Mutations in an antibody Fv against a bacterial MPN domain-containing protein

The target was a bacterial MPN domain-containing protein, or possibly one domain of it: MTPTALFVPSAAFATMIGHMYDGYPLEACGLLIGSGQRVDRFVPCTNLSRSARVYTIDPKEHLRAERDADDAGREVIGVVHSHTHSEPYPSPTDVAQAPDPSWHYVIVSLKREAPETRSYRIVDGEISEEPIAVA

The starting binder was an antibody Fv, with heavy and light variable domains: VH: EVQLVESGGGLVQPGGSLRLSCAASGFTLDYYFINWVRQAPGKGLEWVGQILIILKVSTTHYAESVKGRFTISRDDSKNSLYLQMNSLKTEDTAVYYCARPPGPRRDFAYWGQGTTVTVSS VL: DIVMTQTPLSLSVTPGQPASISCKSSQSLQGEDGFIVLNWVLQKPGQSPQRLIYENSKRSSGVPDRFSGSGSGTDFTLKISRVEAEDVGVYYCMQDSRMYTFGQGTKLEIK

Here is the predicted structure of the unmutated complex.
């Protein structure tokens, strides 16, 4: 079975990677705005944890992103965070903190010289990978 | 083999302009911080600026001493970066190096051989 | 800007003897998880700079184990357990937390 890809525009992808790089060696995070399987833009957010191992998105920035998306007829459809020293795969903490089964959970690994980006769905604690298409 | 080769140095009068090149080989410019570092005669190392290129989007940062006068740009067809230096001052006299970290880390694993800029009357 | 201060600025050592270079930063270079963004760079006479130590204590490929880095917070040290003639040059500490700042350099010479 071939899962439907998450579509990410090149400009949003570049902003996303740049934000993760700027946070290194600490985890950085942000939100995906769009509809369904299509991302319109990436919203850089503040990681309140200030950690290389965990992240917590600033609730004020999250709320603002939700209101701005609603006003534009869009949704917050996912979250992106970096793994500065590990594979692009959800940790047990990532799974425990994944409250919305409809969201896209995107992880950018900075473990190697080039970034490795993967997207996941997390439903009732079950992880499944979905392809990413960047254009 | 990762290599960085600087060129374009020379003698220029105060107030003049000069463009330095950093030719990269063994890697493409995307996804790396590429930095310019200079060394005045008999002095230590001073960071000048950096560029990060993700796909076609560039982000640049500069030291306060050169902000507004120096601009880093790229030429993807030549896998090269440029340092455009305007309104040059005598204190800009230095050997200019380009340097690259091994990835998202910011330590300078790779250095070029340098190119000399002399700003004098 | 984070100011990096090296001592001594010049060091003359008999071959085979140890050497120690201090580097102090105006702000902590150690993150919440203990991660340290302090590097050592060596410039040998007539050559370009080269990375010696990264992340405080990790040696670059090809760097002999007589070189070691240590320290935490704002105080860092580079040690050479037995100085050899090939070790002459200028040693710089460098922070990469807030852009980049180099220490003034320490010139190592052989007596």
């Amino acid at each position: 079975m071939t899962p439907t890809a998450l579509f990410v525009p090149s400009a949003a992808f570049a902003t996303m990677i740049g934000h993760m790089y700027d946070g290194y060696p600490l985890e950085a995070c942000g939100l995906l705005i769009g509809s369904g399987q299509r991302v319109d833009r990436f919203v850089p957010c503040t990681n309140l944890s200030r950690s290389a191992r965990v992240y917590t998105i600033d609730p004020k920035e999250h709320l603002r992103a939700e209101r701005d998306a609603d006003d534009a007829g869009r949704e917050v459809i996912g979250v992106v965070h970096s793994h500065t020293h590990s594979e692009p795969y959800p940790s047990p903490t990532d799974v425990a903190q994944a409250p919305d089964p409809s969201w896209h959970y995107v992880i950018v690994s900075l473990k190697r010289e080039a970034p490795e980006t993967r997207s996941y769905r997390i439903v009732d604690g079950e992880i499944s990978e979905e392809p990413i298409a960047v254009a | 083999e990762v290599q960085l080769v600087e060129s374009g140095g020379g003698l220029v009068q105060p107030g003049g302009s000069l463009r330095l090149s950093c030719a990269a080989s063994g890697f493409t410019l995307d996804y790396y911080f590429i930095n310019w570092v200079r060394q005045a005669p008999g002095k230590g190392l001073e960071w000048v600026g950096q560029i990060l290129i993700i796909l076609k989007v560039s982000t640049t940062h500069y030291a306060e001493s050169v902000k507004g006068r120096f601009t880093i740009s790229r030429d993807d067809s030549k896998n090269s970066l440029y340092l455009q230096m305007n309104s040059l001052k005598t204190e800009d006299t230095a050997v200019y190096y380009c340097a690259r970290p091994p990835g998202p880390r910011r330590d300078f694993a790779y250095w070029g051989q340098g190119t000399t800029v002399t700003v004098s009357s | 800007d984070i100011v990096m201060t090296q001592t001594p600025l010049s060091l003359s050592v008999t071959p085979g003897q140890p050497a120690s270079i201090s580097c102090k930063s105006s702000q902590s270079l150690q993150g919440e998880d203990g991660f340290i963004v302090l590097n050592w760079v060596l410039q040998k006479p007539g050559q370009s700079p080269q990375r010696l130590i990264y992340e405080n204590s990790k040696r670059s490929s090809g760097v002999p184990d007589r070189f070691s880095g240590s320290g935490s917070g704002t105080d860092f040290t580079l040690k050479i357990s037995r100085v050899e003639a090939e070790d002459v040059g200028v040693y710089y500490c460098m922070q990469d937390s807030r852009m980049y700042t180099f220490g003034q350099g320490t010139k190592l010479e052989i007596k």

Both the structures and the binding verdicts drawn from them were computed rather than measured. Numbering runs sequentially along each chain, and binder residues are marked heavy or light.

The site combined a helical stretch of the target, carrying F13, A14, I17, Y21 and D22, with neighbouring loops. Heavy CDR2 laid aliphatic side chains along the helix, while heavy CDR1 and CDR3 gathered around target Y21 and reached the loop bearing E113. Heavy CDR3 also rested on target Y24. Light CDR1 met target P25 and the loop from R50 to R53. Each step was compared with the current lead, initially this starting design.

1. Heavy Y31F probably made no difference to binding. Without its hydroxyl, the ring still lay against target P115, though it lost touch with I17, and the backbone hydrogen bond to target Y21 survived. Heavy R106 also gained a bond to the backbone of that same tyrosine. The hydroxyl seemed dispensable, but the starting design remained the current lead.

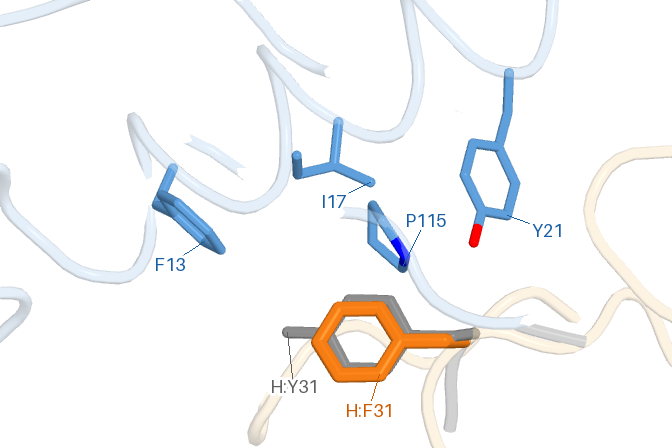
Heavy Y31F is shown with the old side chain in gray, the new one in orange, and target F13, I17, Y21 and P115 in blue. Throughout, dashed lines are the polar contacts of just the one model drawn; the text goes by what most predictions agree on, which may be fewer bonds.

2. Here heavy L52P/P102A was examined, and predicted binding was greatly diminished. Heavy L52 had rested against target Y21, while heavy P102 had only grazed E113. The variant could not be placed reliably on the target, so its contacts were unknown. Proline removes a backbone NH and restricts the chain, which may have distorted heavy CDR2, but the two mutations were not separated. Neither was kept.

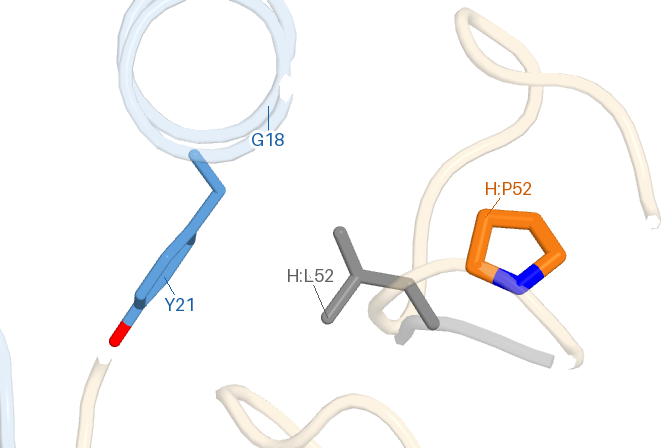
Heavy L52P is shown beside target G18 and Y21.

3. Against the target, heavy F33Y/light F35Y made for a better predicted binder. Heavy Y33 preserved the ring contact with target Y21 and added a hydrogen bond to D22, whose carboxylate is a natural partner for a hydroxyl. Light Y35 stayed on target P25 and also reached H85, and heavy R106 gained a bond to the backbone of target Y21. Either tyrosine could have supplied the benefit, and both were carried into the current lead.

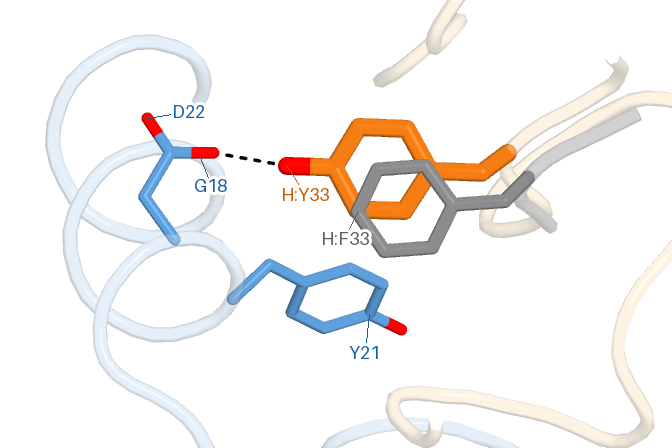
Heavy F33Y is shown with target G18, Y21 and D22.

4. The heavy Y33H/P104A variant was assessed, and the computed verdict was inconsequential. Heavy H33 still leaned on target Y21 but gave up the bond to D22. Heavy A104 retained target Y21, Y24 and L110 while losing E113. Elsewhere, heavy Y32 traded its hydrogen bond with target E113 for packing, heavy Y31 picked up target F13, and light D33 picked up target L26. These gains may have offset the losses. The current lead stood.

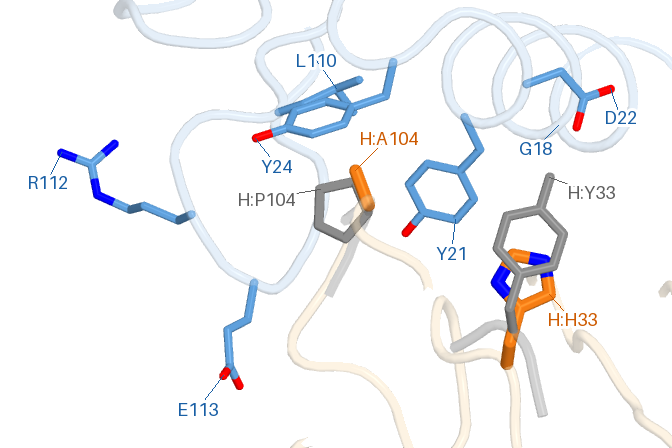
Heavy Y33H/P104A is shown among target Y21, D22, Y24, L110 and E113.

5. Heavy L52I/light E55H probably impaired binding. Heavy L52 had contacted target Y21, and light E55, in CDR2, had just brushed target Y24. No dependable arrangement emerged for the variant. Isoleucine branches closer to the backbone than leucine and might have fitted less well beside the target's ring, although the light mutation could also have been responsible. The pair was dropped.

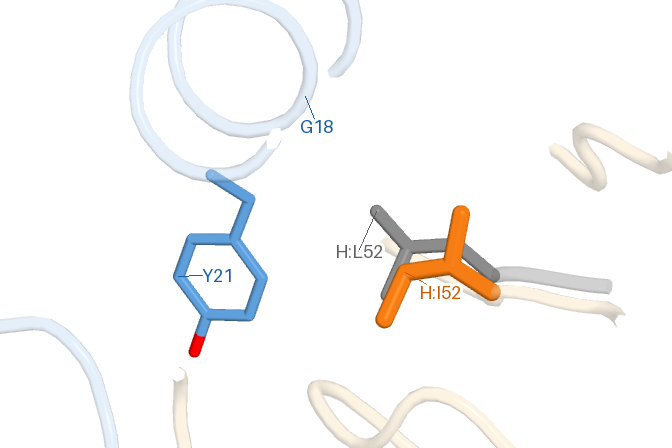
Heavy L52I is shown next to target G18 and Y21.

6. Next light Y35E was examined, and modelled binding was enhanced by it. The tyrosine had touched target P25 and H85, whereas the glutamate lay against P25, L26 and A52. Light Q30 and light E32 both gained backbone hydrogen bonds with target R50, and heavy Y32 added packing against target E113. A slimmer side chain may have let light CDR1 settle closer, and its negative charge plausibly suited a target loop carrying R50 and R53, though it formed no salt bridge. This variant became the current lead.

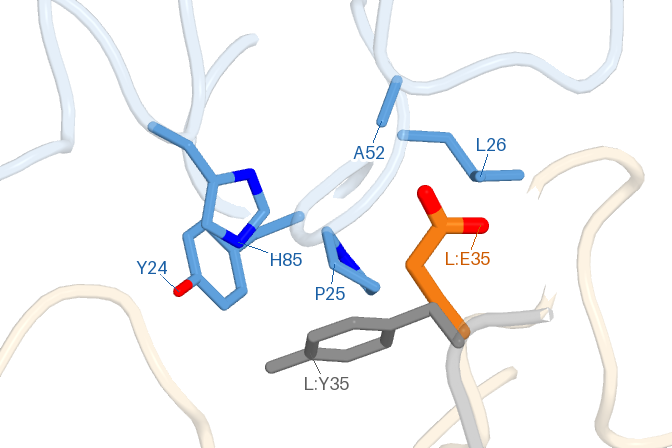
Light Y35E is shown with target Y24, P25, L26, A52 and H85.

7. Heavy Y31F/Y32E made for a worse binder in the prediction. Heavy F31 kept the contacts with target Y21 and P115 and added F13 and I17. Heavy Y32, however, had both touched and hydrogen-bonded target E113, and the glutamate replacing it found no lasting partner. Heavy CDR2 also lost some packing on target F13 and V134, despite gains in other loops. Since heavy Y31F alone had been neutral earlier, the likelier cause was an acid placed beside the target's acidic E113. Neither mutation was retained.

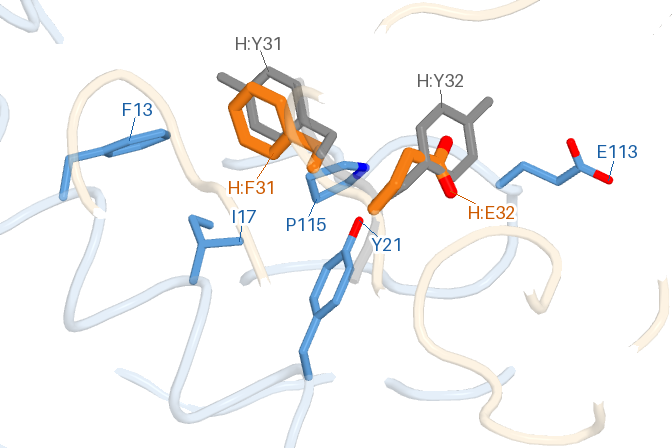
Heavy Y31F/Y32E is shown with target F13, I17, Y21, E113 and P115.

8. For heavy Y32W/L55V, the computed verdict was strongly detrimental. Heavy W32 lay against target E113 and A114 but lacked the tyrosine's hydrogen bond. The shorter heavy V55 still reached target F13 but no longer V134. Bonds from heavy R106 to the target Y24 backbone and from light Q30 to target R50 also disappeared. Lost polar pairing and lost hydrophobic reach could each have contributed, and the current lead was unchanged.

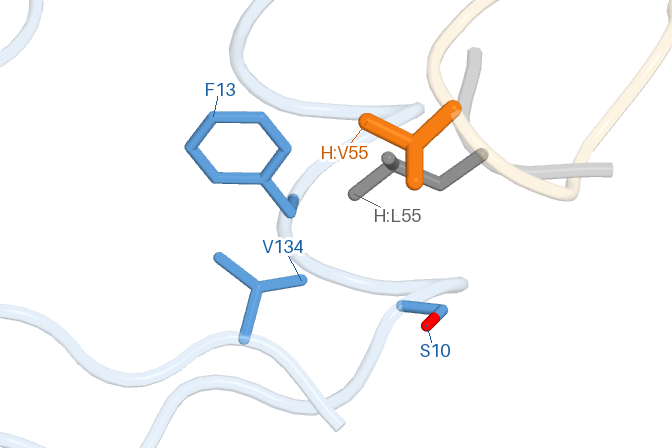
Heavy L55V is shown near target S10, F13 and V134.

9. Heavy Y31R/light G31K probably impaired binding severely. Heavy Y31 had rested on target P115 and made a backbone bond to Y21, while light G31 had skimmed target L26 and R50. The variant's placement was too uncertain to reveal new contacts. Arginine may have been a poor substitute for a ring on a nonpolar patch, or lysine may have been crowded and repelled near target R50. Both were set aside.

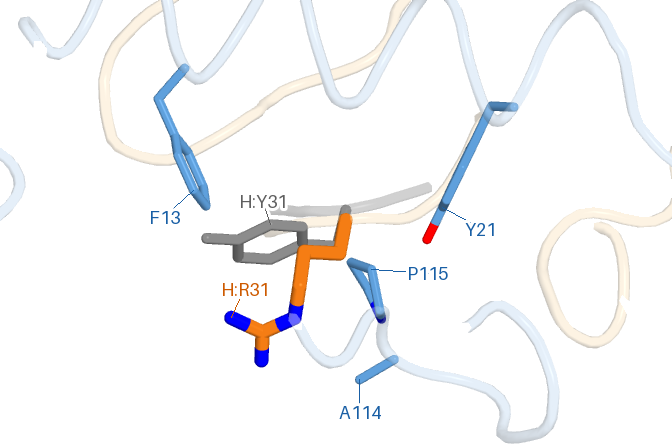
Heavy Y31R is shown with target F13, Y21, A114 and P115.

10. Here light E32G was examined, and predicted binding was essentially unaffected. Removing the side chain ended its packing against target R50, but the hydrogen bond between the two backbones persisted. That suggested the main chain did the useful work at this position. The current lead kept its glutamate.

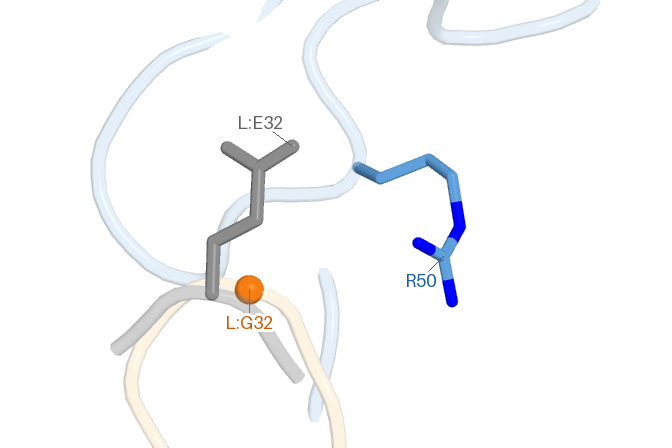
Light E32G is shown beside target R50.

11. Against the target, heavy Y31F/R106N made for a worse predicted binder. Heavy F31 reproduced the tyrosine's contacts. Heavy R106 had hydrogen-bonded the target backbone at Y21, D22 and Y24, whereas asparagine scarcely reached Y21 and Y24. Heavy L55 also lost target V134, and heavy P104 lost target Y24. A long, positive hydrogen-bond donor suits the exposed carbonyls at the end of a helix, so losing the arginine was the more plausible cause, given the earlier neutrality of heavy Y31F. The variant was not adopted.

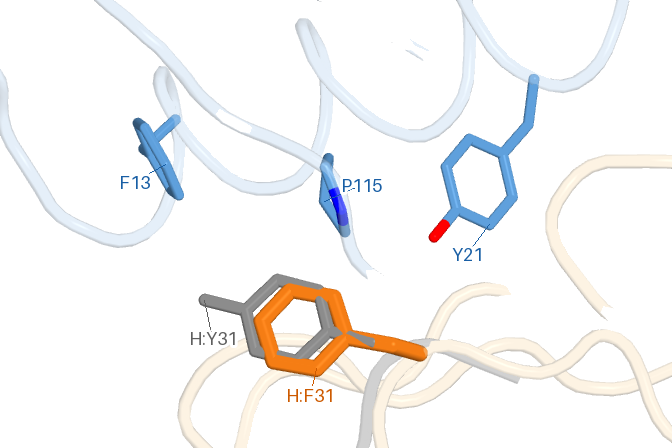
Heavy Y31F is shown with target F13, Y21 and P115.

12. The light Q30T/E32G variant was assessed, and the computed verdict was inconsequential. Light T30 no longer held the backbone bond to target R50 that glutamine had made. Light G32 again lost the side-chain packing but preserved its own backbone bond to that arginine. The light Q30 contact thus appeared expendable here, and the current lead stayed in place.

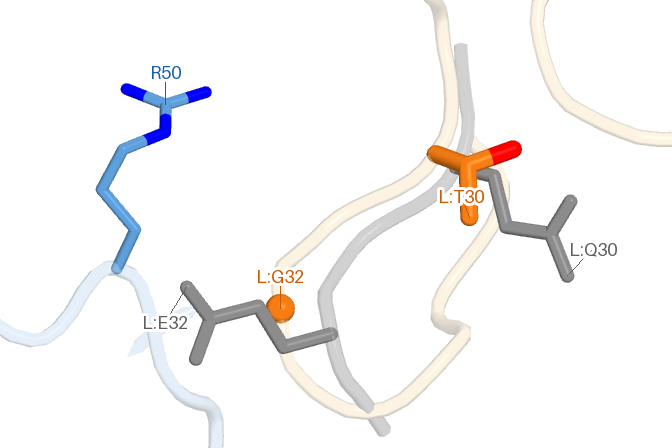
Light Q30T/E32G is shown alongside target R50.

13. Heavy R105W/light Q30D probably made no difference to binding. Heavy W105 lay against target Y24, as arginine had, and added a hydrogen bond to it. Light D30 maintained the backbone bond to target R50. Meanwhile, heavy R100 lost its salt bridge with target E113, and heavy P104 and R106 lost their contacts with target Y24. The bulky indole may have gained its bond at its neighbours' expense. Neither mutation went forward.

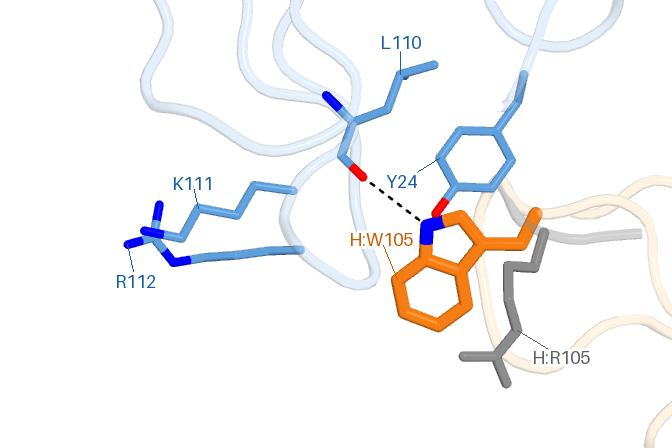
Heavy R105W is shown with target Y24, L110, K111 and R112.

14. When light G31D was examined, modelled binding was diminished. Glycine had only brushed target L26 and R50, and aspartate now pressed against L26. Yet light Q30 and E32 both lost their backbone bonds to target R50, and heavy R106 lost its bond to the target D22 backbone. Variants carrying either charge at light position 31 had now fared worse, though lysine was not tried alone, suggesting that the loop relied on glycine's small size or flexibility. The glycine stayed.

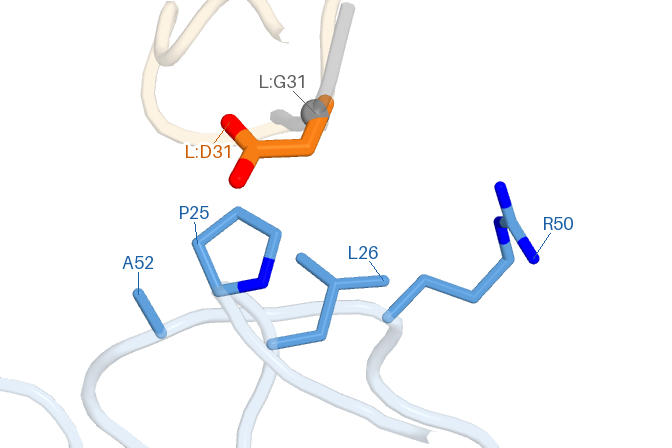
Light G31D is shown with target P25, L26, R50 and A52.

15. Heavy P102E/light E32G made for a better predicted binder. Light G32 again kept only the backbone bond with target R50, and heavy E102, like the proline, hardly touched target E113. The change came next door, where heavy G103 gained a backbone hydrogen bond to target E113 as heavy P104 lost its packing there. Because light E32G alone had been neutral on the same lead, heavy P102E was the likely source of the gain, alone or in combination. Removing proline may have freed the loop to present its backbone, and the contacts showed no role for the new charge. Both mutations were kept.

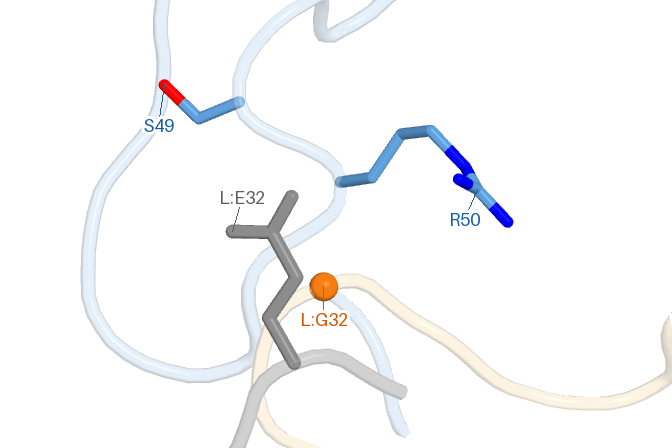
Light E32G is shown with target S49 and R50.

That variant was the best overall. It carried heavy F33Y/P102E and light E32G/F35E, and it was predicted to bind far better than the start, with a confidently modelled interface.

Its sequence was: VH: EVQLVESGGGLVQPGGSLRLSCAASGFTLDYYYINWVRQAPGKGLEWVGQILIILKVSTTHYAESVKGRFTISRDDSKNSLYLQMNSLKTEDTAVYYCARPEGPRRDFAYWGQGTTVTVSS VL: DIVMTQTPLSLSVTPGQPASISCKSSQSLQGGDGEIVLNWVLQKPGQSPQRLIYENSKRSSGVPDRFSGSGSGTDFTLKISRVEAEDVGVYYCMQDSRMYTFGQGTKLEIK

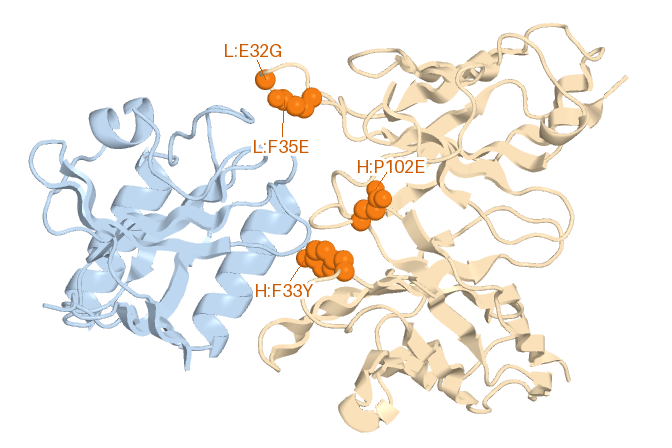
The whole final complex is shown with the target in pale blue, the binder in pale orange, and the side chains that differ from the start as orange spheres.

So what did this target want from a binder? Along its helix, the predictions favored aliphatic side chains at heavy 52, 54, 55 and 57, and rings at heavy 31 and 33 around target Y21. Tyrosine at heavy 33 could also bond to target D22, though that bond did not appear essential. Target E113 was best served by heavy Y32, heavy R100 and the backbone of heavy G103, while heavy R106 held the end of the helix and heavy P104 and R105 covered target Y24. In the light chain, the predictions favored glycine at 31, a backbone bond from 32 to target R50, and glutamate over tyrosine at 35. Light D33, never varied, paired with target R53.

The clearest thing to avoid was aspartate at light 31. With less certainty, because the mutations came in pairs, the predictions also argued against proline or isoleucine at heavy 52, glutamate or tryptophan at heavy 32, shorter side chains at heavy 55 or 106, and positive charge at position 31 of either chain.